# Designing a minibinder against a bacterial four helix bundle protein

The minibinder covers two helical stretches and the C-terminal tail of its target, a bacterial four helix bundle protein. This surface mixes positively charged arginines and lysines with aromatic and aliphatic side chains.

Target sequence: MDFEQLDVWKRSARLSAELYRHFADSRDFGFKDQITRSGLSVPSNIAEGMARLTIRDRTKFLYIAKGSCAELRTQVYIGMEIGYIEREKGNLWVVETKNIAAMLTGLIRKQSDFG

Starting binder sequence: SKEEEKELEKLLEELLEVIEKIRKKFKEGDFDVAEEVAEAQAIIEEILERFPEYFDEDSHEYAALMYADPDDEDDVDFLYEAVKHLLKKLRKRQ

The predicted pose of the binder on its target:
Amino acid sequence: MDFEQLDVWKRSARLSAELYRHFADSRDFGFKDQITRSGLSVPSNIAEGMARLTIRDRTKFLYIAKGSCAELRTQVYIGMEIGYIEREKGNLWVVETKNIAAMLTGLIRKQSDFG
Amino acid sequence: SKEEEKELEKLLEELLEVIEKIRKKFKEGDFDVAEEVAEAQAIIEEILERFPEYFDEDSHEYAALMYADPDDEDDVDFLYEAVKHLLKKLRKRQ
């Protein structure tokens, strides 16, 4: 299955683009670089995992993507605290990172043969 | 060997019991699971270190043992499913 067809990839790619647009004019280059990198890592690792031939490699990259979700969620919480992200938008992003993380585990579970 | 399979079965049963405790706590809204998580991780480490020949490294149950975080509500369910599956397979071999 091509990764472009996965809802989890589409949503994580959209979230990544939103982060880049939000921080386009930020002068805190360190924070901007870290949060946009974390956000971009999610769809990138999903795509990498789905291109792999083995279950081991695929699952590894999907869990790397899930780890990037947690990293991004942390940075969103910090961004809200320091005023870089409005509370309403930040709360929506937090919920989305949790949804994406759950979808990643759901994808791995759906593909497992535990029957 | 039969002795190794029995020992592996016992470790998997112990792991399942700890995982069930974590899952029950999560369902009750209790997230104080650090002790249980540490116990689960120690058992997983022992299983993987002592019985590597019993696992297909290209399998979802191996991936669950290697990557699932028992402190994560979705991951612990994946781990639970994998351990139950492993026990079923091991018991059928006997």

The binder meets it with helices 3 and 4 and nearby loops. All structures and binding outcomes here are computed predictions, with no experimental measurement behind them. Each mutant is built on the best design so far, and its mutations carry forward only if it improves on that design.

## 1. D58M + A63K + D75N

Predicted affinity for D58M + A63K + D75N falls far below that of the starting design. Binder D58 hydrogen bonds to the backbone of target I55 and R56, binder A63 rests against target T59, and binder D75 forms a salt bridge with target K66. The mutant has no reliable placement. Removing two acids and adding a lysine plausibly suits this basic surface poorly.

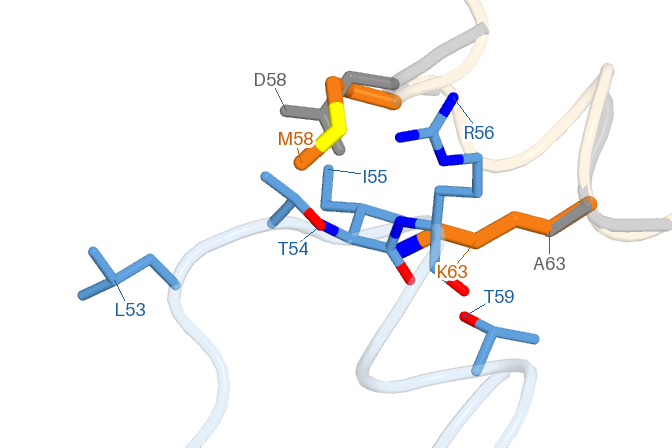
D58M and A63K overlaid on the earlier pose near target I55, R56 and T59, with old side chains gray, new ones orange and target residues blue. Each close-up shows one of several predicted models, with close polar atoms joined by dashes; the text counts only contacts that most of the models share.

## 2. E81R

For E81R, the computed result is a large loss of binding. Binder E81, on helix 4, pairs with target R109 and lies against target F114. The charge reversal leaves the complex uncertain, probably because the two arginines repel each other.

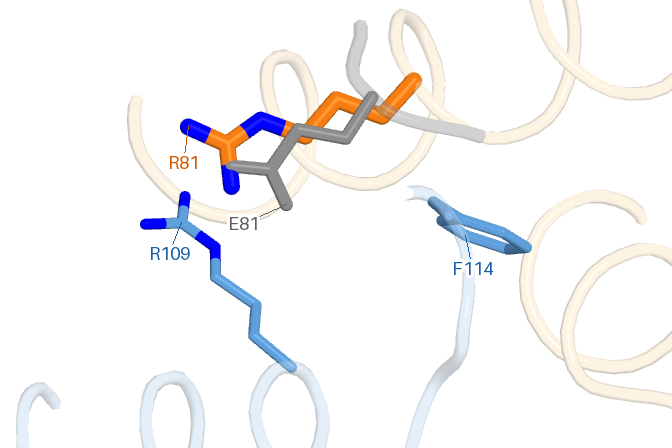
E81R beside target R109 and F114.

## 3. D77E

When D77E is introduced, the modelled complex is tighter. Binder D77, on helix 4, only grazes target R109, whereas glutamate packs against it. The extra methylene likely supplies the reach while preserving a complementary charge. D77E carries forward.

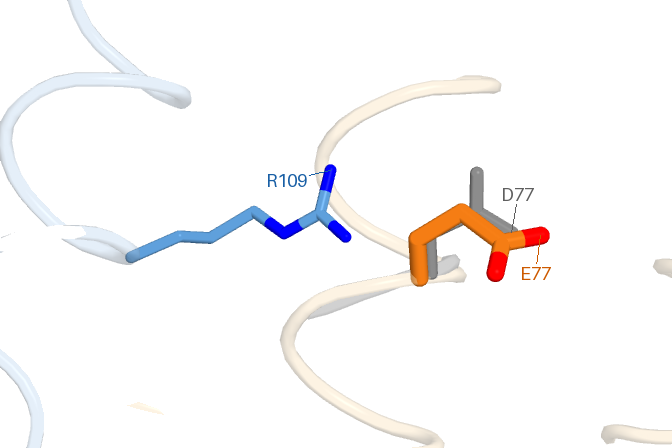
D77E beside target R109.

## 4. H60L + Y67H

Versus the best design so far, H60L + Y67H is predicted to be a much stronger binder. On helix 3, binder H60 contacts target I55, Q111, S112 and F114, while leucine settles against target R109 and F114. Binder position 67 keeps target Y63 and trades target K60 for T59.

Binder E61 and H85 also gain hydrogen bonds to the backbone of target G115. A nonpolar leucine may seat the target's tail better, though neither mutation is tested alone. Both carry forward.

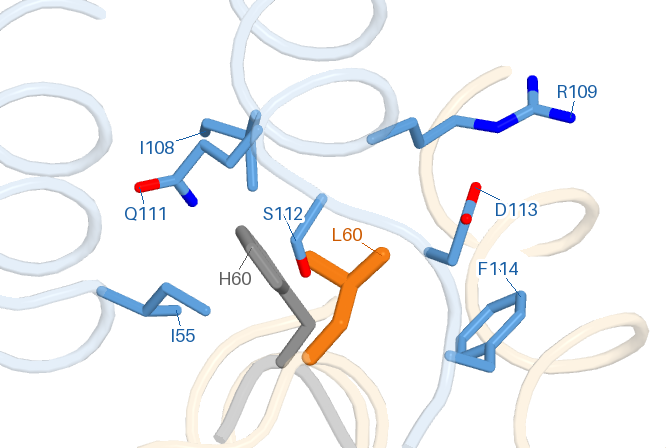
H60L among target I55, R109, Q111, S112 and F114.

## 5. L60P + H85E

Expected affinity drops sharply with L60P + H85E. Binder L60 and H85 both touch target F114, and the histidine also bonds to target G115. No dependable binding mode emerges for the mutant. Proline may distort helix 3, glutamate may be a poor substitute for the ring on helix 4, or both.

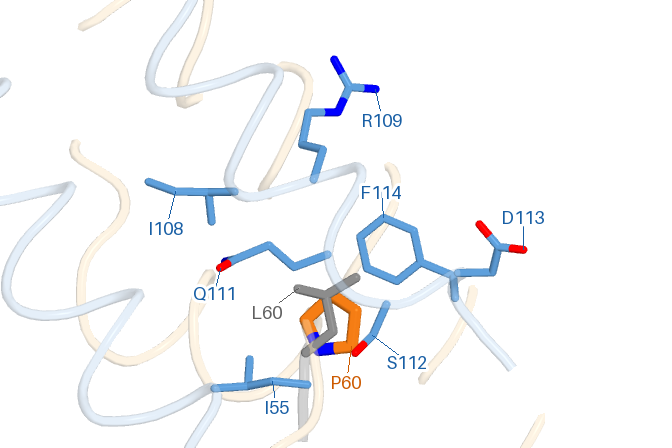
L60P near target R109 and F114.

## 6. F78E

The prediction for F78E is a large loss of binding relative to the best design so far. Binder F78, on helix 4, nestles among target I108, R109 and F114. With glutamate there, the binder cannot be placed with confidence, suggesting that this spot needs nonpolar bulk more than another negative charge.

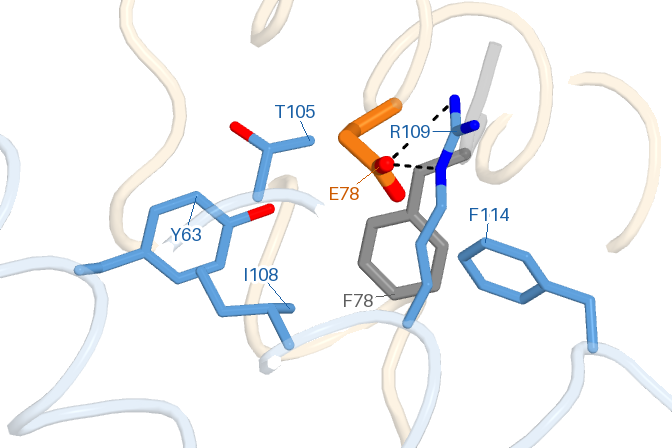
F78E facing target I108, R109 and F114.

## 7. D58E + E81A

With D58E + E81A, the computed complex is far weaker. Its geometry is unresolved, so the explanation rests on the old contacts. A longer acid at binder position 58 may overshoot the backbone of target I55 and R56, and alanine cannot keep the salt bridge to target R109.

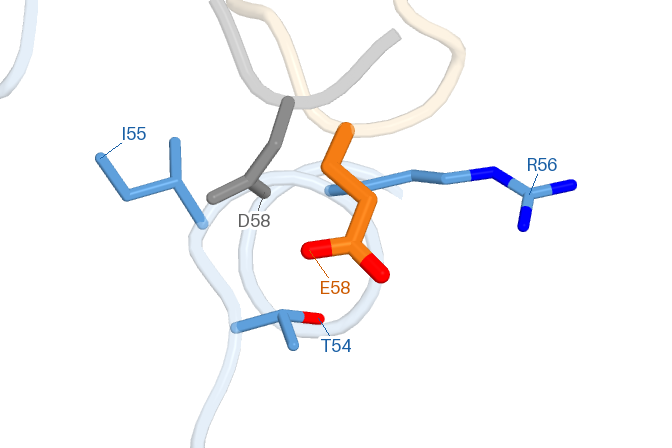
D58E beside target T54, I55 and R56.

## 8. S59A + D75E + E81D

Against the best design so far, S59A + D75E + E81D is expected to bind much more weakly. Binder S59 only brushes target I55, but binder D75 bonds to target Y63, K66 and T105, and binder E81 to target R109. The mutant finds no convincing position. Both acids keep their charge, so their altered lengths may be responsible.

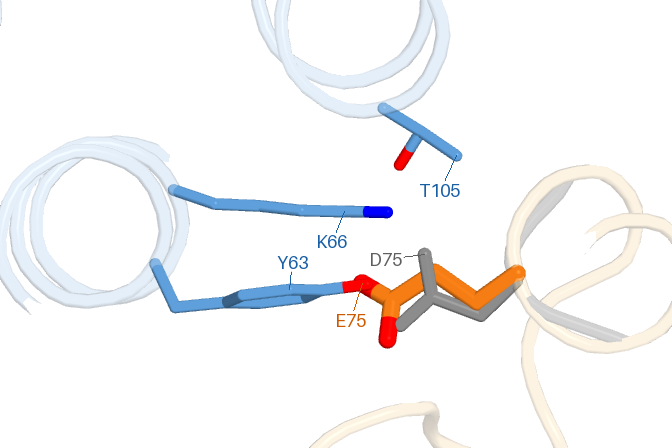
D75E overlaid on the earlier pose, with target Y63, K66 and T105.

## 9. E61L

Modelled affinity is greatly diminished by E61L. Binder E61, on helix 3, leans on target F114 and hydrogen bonds to the backbone of target G115. Leucine's side chain cannot make that bond, which may be why no well-defined complex results.

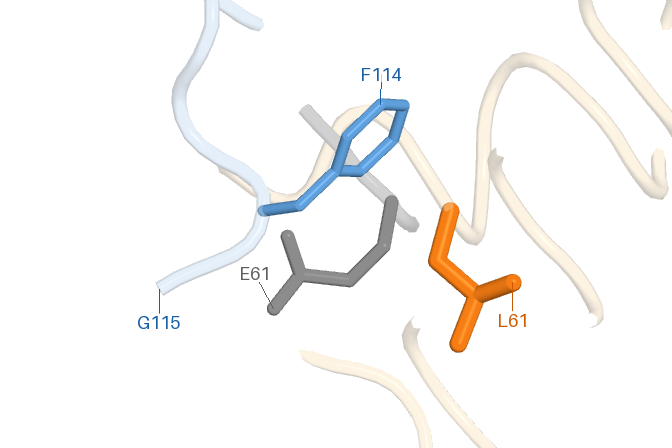
E61L beside target F114 and G115.

## 10. D75V + E77V + F78N

For D75V + E77V + F78N, the result is a steep loss in predicted binding. Binder E77 has no stable target contact in the best design so far, so the other changes are likelier causes. Valine cannot reproduce the polar bonds of binder D75, and asparagine lacks the broad nonpolar face of binder F78. The mutant's placement is uncertain.

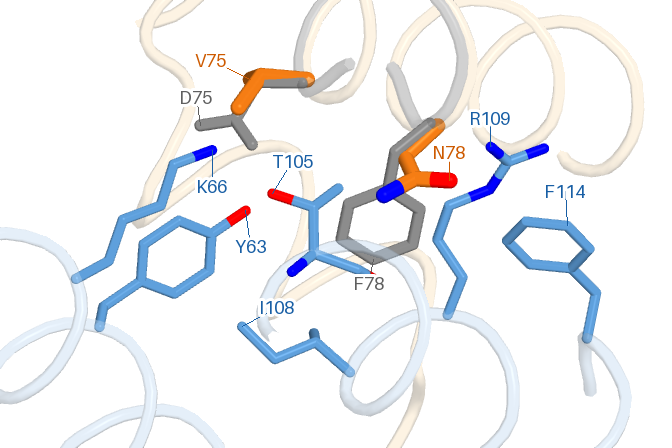
F78N and D75V overlaid on the earlier pose, near target Y63, K66, I108 and F114.

## 11. E81D

When E81D is introduced alone, the predicted complex is much weaker. Aspartate retains both the salt bridge to target R109 and the contact with target F114, so local contacts do not explain the drop. Binder H85 does lose its hydrogen bond to target G115, hinting that the shorter acid shifts the target's tail.

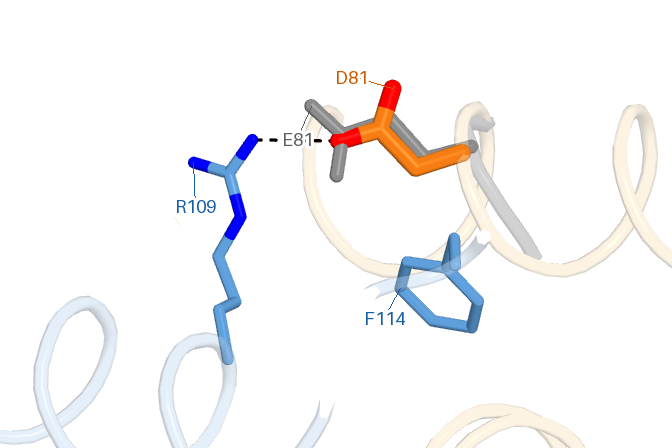
E81D beside target R109 and F114.

## 12. A42E

A42E is expected to bind about as well as the best design so far. Neither alanine nor glutamate makes a lasting target contact from this position on binder helix 2, which probably explains the indifference. The mutation is not kept.

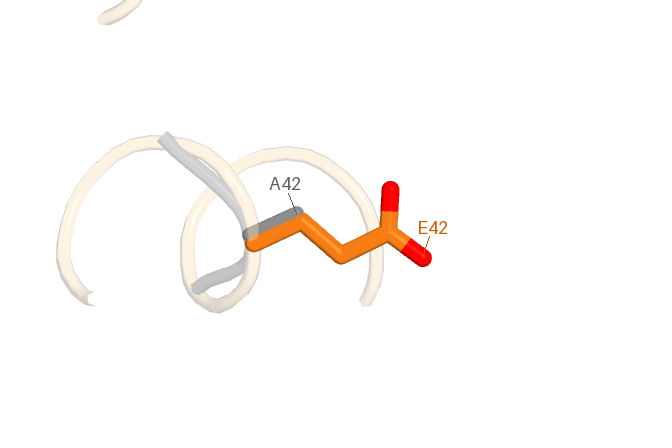
A42E, with no target residue close enough to draw.

## 13. H67R

Computed affinity falls steeply with H67R. Binder H67 lies against target T59 and Y63, while arginine contacts target K60 and Y63. Binder E61 and H85 both lose their hydrogen bonds to target G115. A positive charge beside the target's lysine may shift the binder enough to loosen the tail.

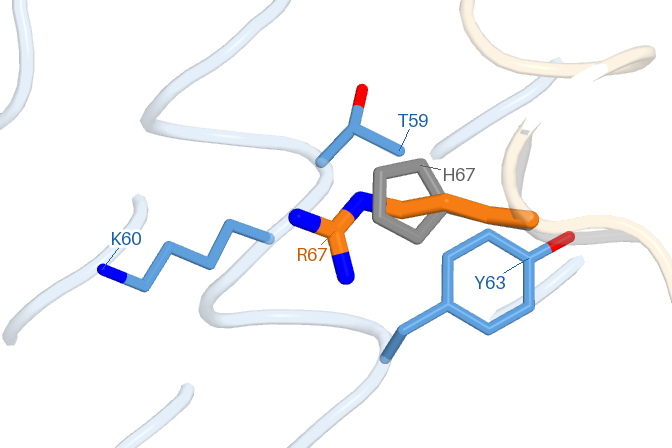
H67R near target T59, K60 and Y63.

## 14. L60E + E77D

The modelled outcome for L60E + E77D is a major loss of binding. Binder position 60 swaps the leucine touching target R109 and F114 for an acid, and position 77 undoes an earlier gain. No trustworthy arrangement emerges. Burying a charge beside the aromatic ring may be costly, but the two effects are not separated.

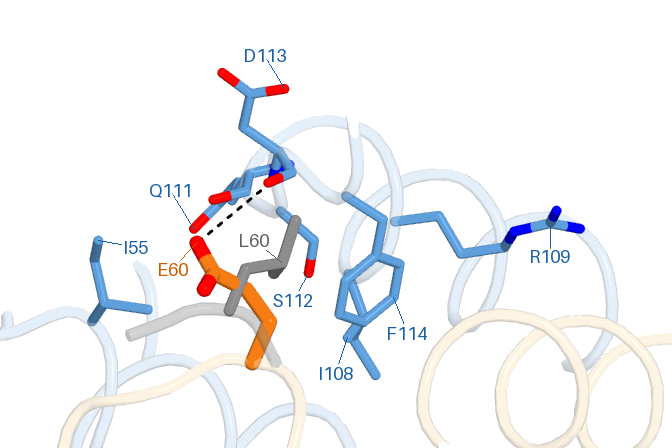
L60E near target R109 and F114.

## 15. D75N + E81L

With D75N + E81L, the complex is expected to be far weaker. The mutations remove the charges on binder helix 4 that pair with target K66 and R109. Losing both salt bridges plausibly explains why the mutant has no clear docking position.

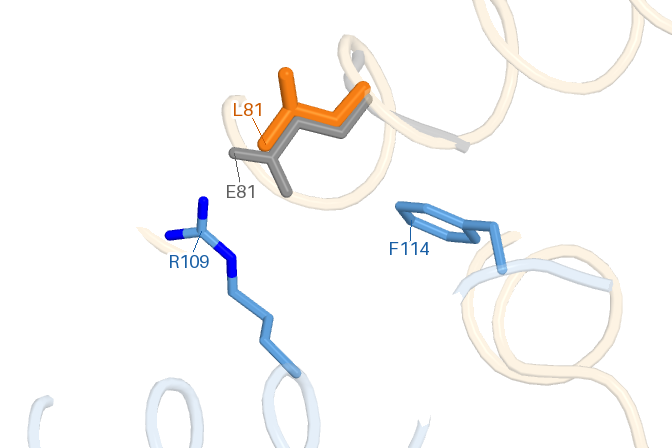
E81L overlaid on the earlier pose, beside target R109 and F114.

## 16. V37A + E81D + H85Y

Versus the best design so far, V37A + E81D + H85Y is predicted to be the stronger binder. Binder Y85 packs against target F114 and G115, where histidine touches the former and hydrogen bonds to the latter. Binder D81 keeps its predecessor's contacts, and position 37, on helix 2, has no steady target contact before or after.

Since E81D alone is harmful, its companions apparently compensate. The larger tyrosine ring is the likelier reason, though an indirect effect of V37A remains possible. All three carry forward.

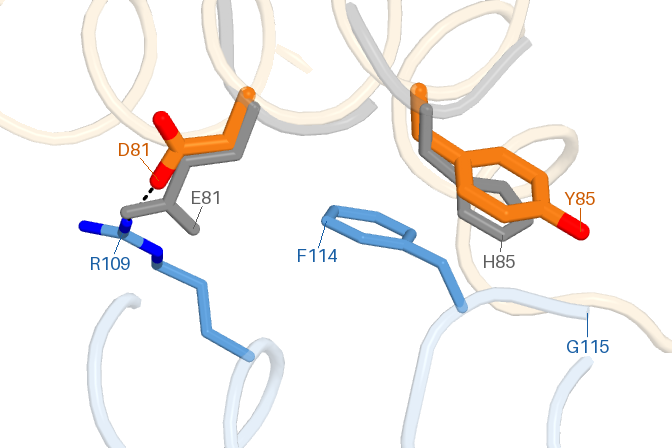
E81D and H85Y beside target R109, F114 and G115.

## 17. L60G + D81E + Y85H

Predicted affinity is much reduced by L60G + D81E + Y85H. Glycine only skims target S112 and F114, giving up leucine's packing. Binder E81 keeps the salt bridge, but binder H85 does not engage target G115. Binder F78 gains a contact with target S112, while binder D58 loses its hold on target I55 and R56. Positions 81 and 85 merely return to their state in mutant 4, so L60G is the likely main cause.

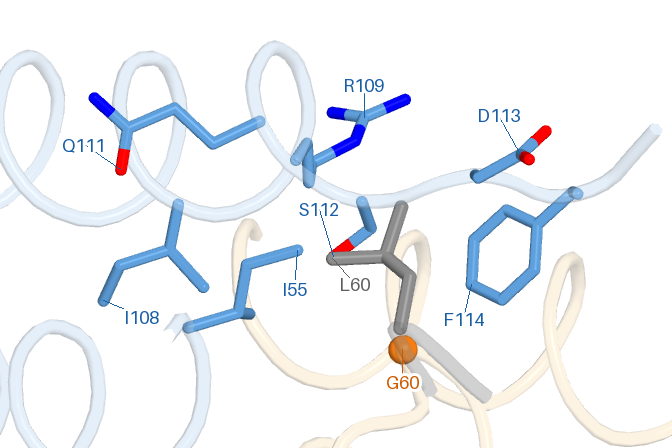
L60G near target I55, R109, S112 and F114.

## The best design and what the target wants

The best design overall is mutant 16, which carries V37A + H60L + Y67H + D77E + E81D + H85Y and is predicted to bind far better than the starting design.

Final binder sequence: SKEEEKELEKLLEELLEVIEKIRKKFKEGDFDVAEEAAEAQAIIEEILERFPEYFDEDSLEYAALMHADPDDEDDVEFLYDAVKYLLKKLRKRQ

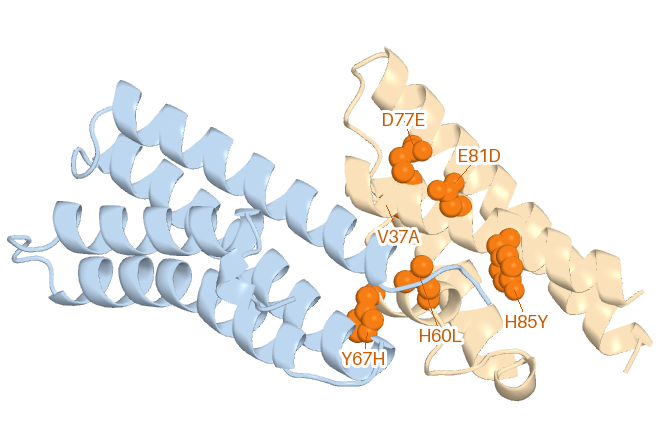
The whole final complex, with the target pale blue, the binder pale orange and side chains that differ from the start as orange spheres.

The predictions favor a binder that surrounds target F114 with nonpolar and aromatic side chains: leucine at binder position 60, phenylalanine at 78 and tyrosine at 85. Glutamate at 61 holds the backbone of target G115, and histidine at 67 rests against target T59 and Y63.

They also favor well-placed acids around this patch: binder D58 at the backbone of target I55 and R56, binder D75 at target Y63, K66 and T105, and an acid at binder position 81 opposite target R109. Support for 58 and 75 comes only from combined mutations. Length matters too, with glutamate preferred at binder position 77 and aspartate at 81 faring well only alongside V37A + H85Y.

The modelled losses argue against arginine at binder positions 67 or 81, a charge at 78 and leucine at 61. Less directly, they also disfavor proline, glycine or glutamate at 60, and neutral replacements for the acids at 58, 75 and 81.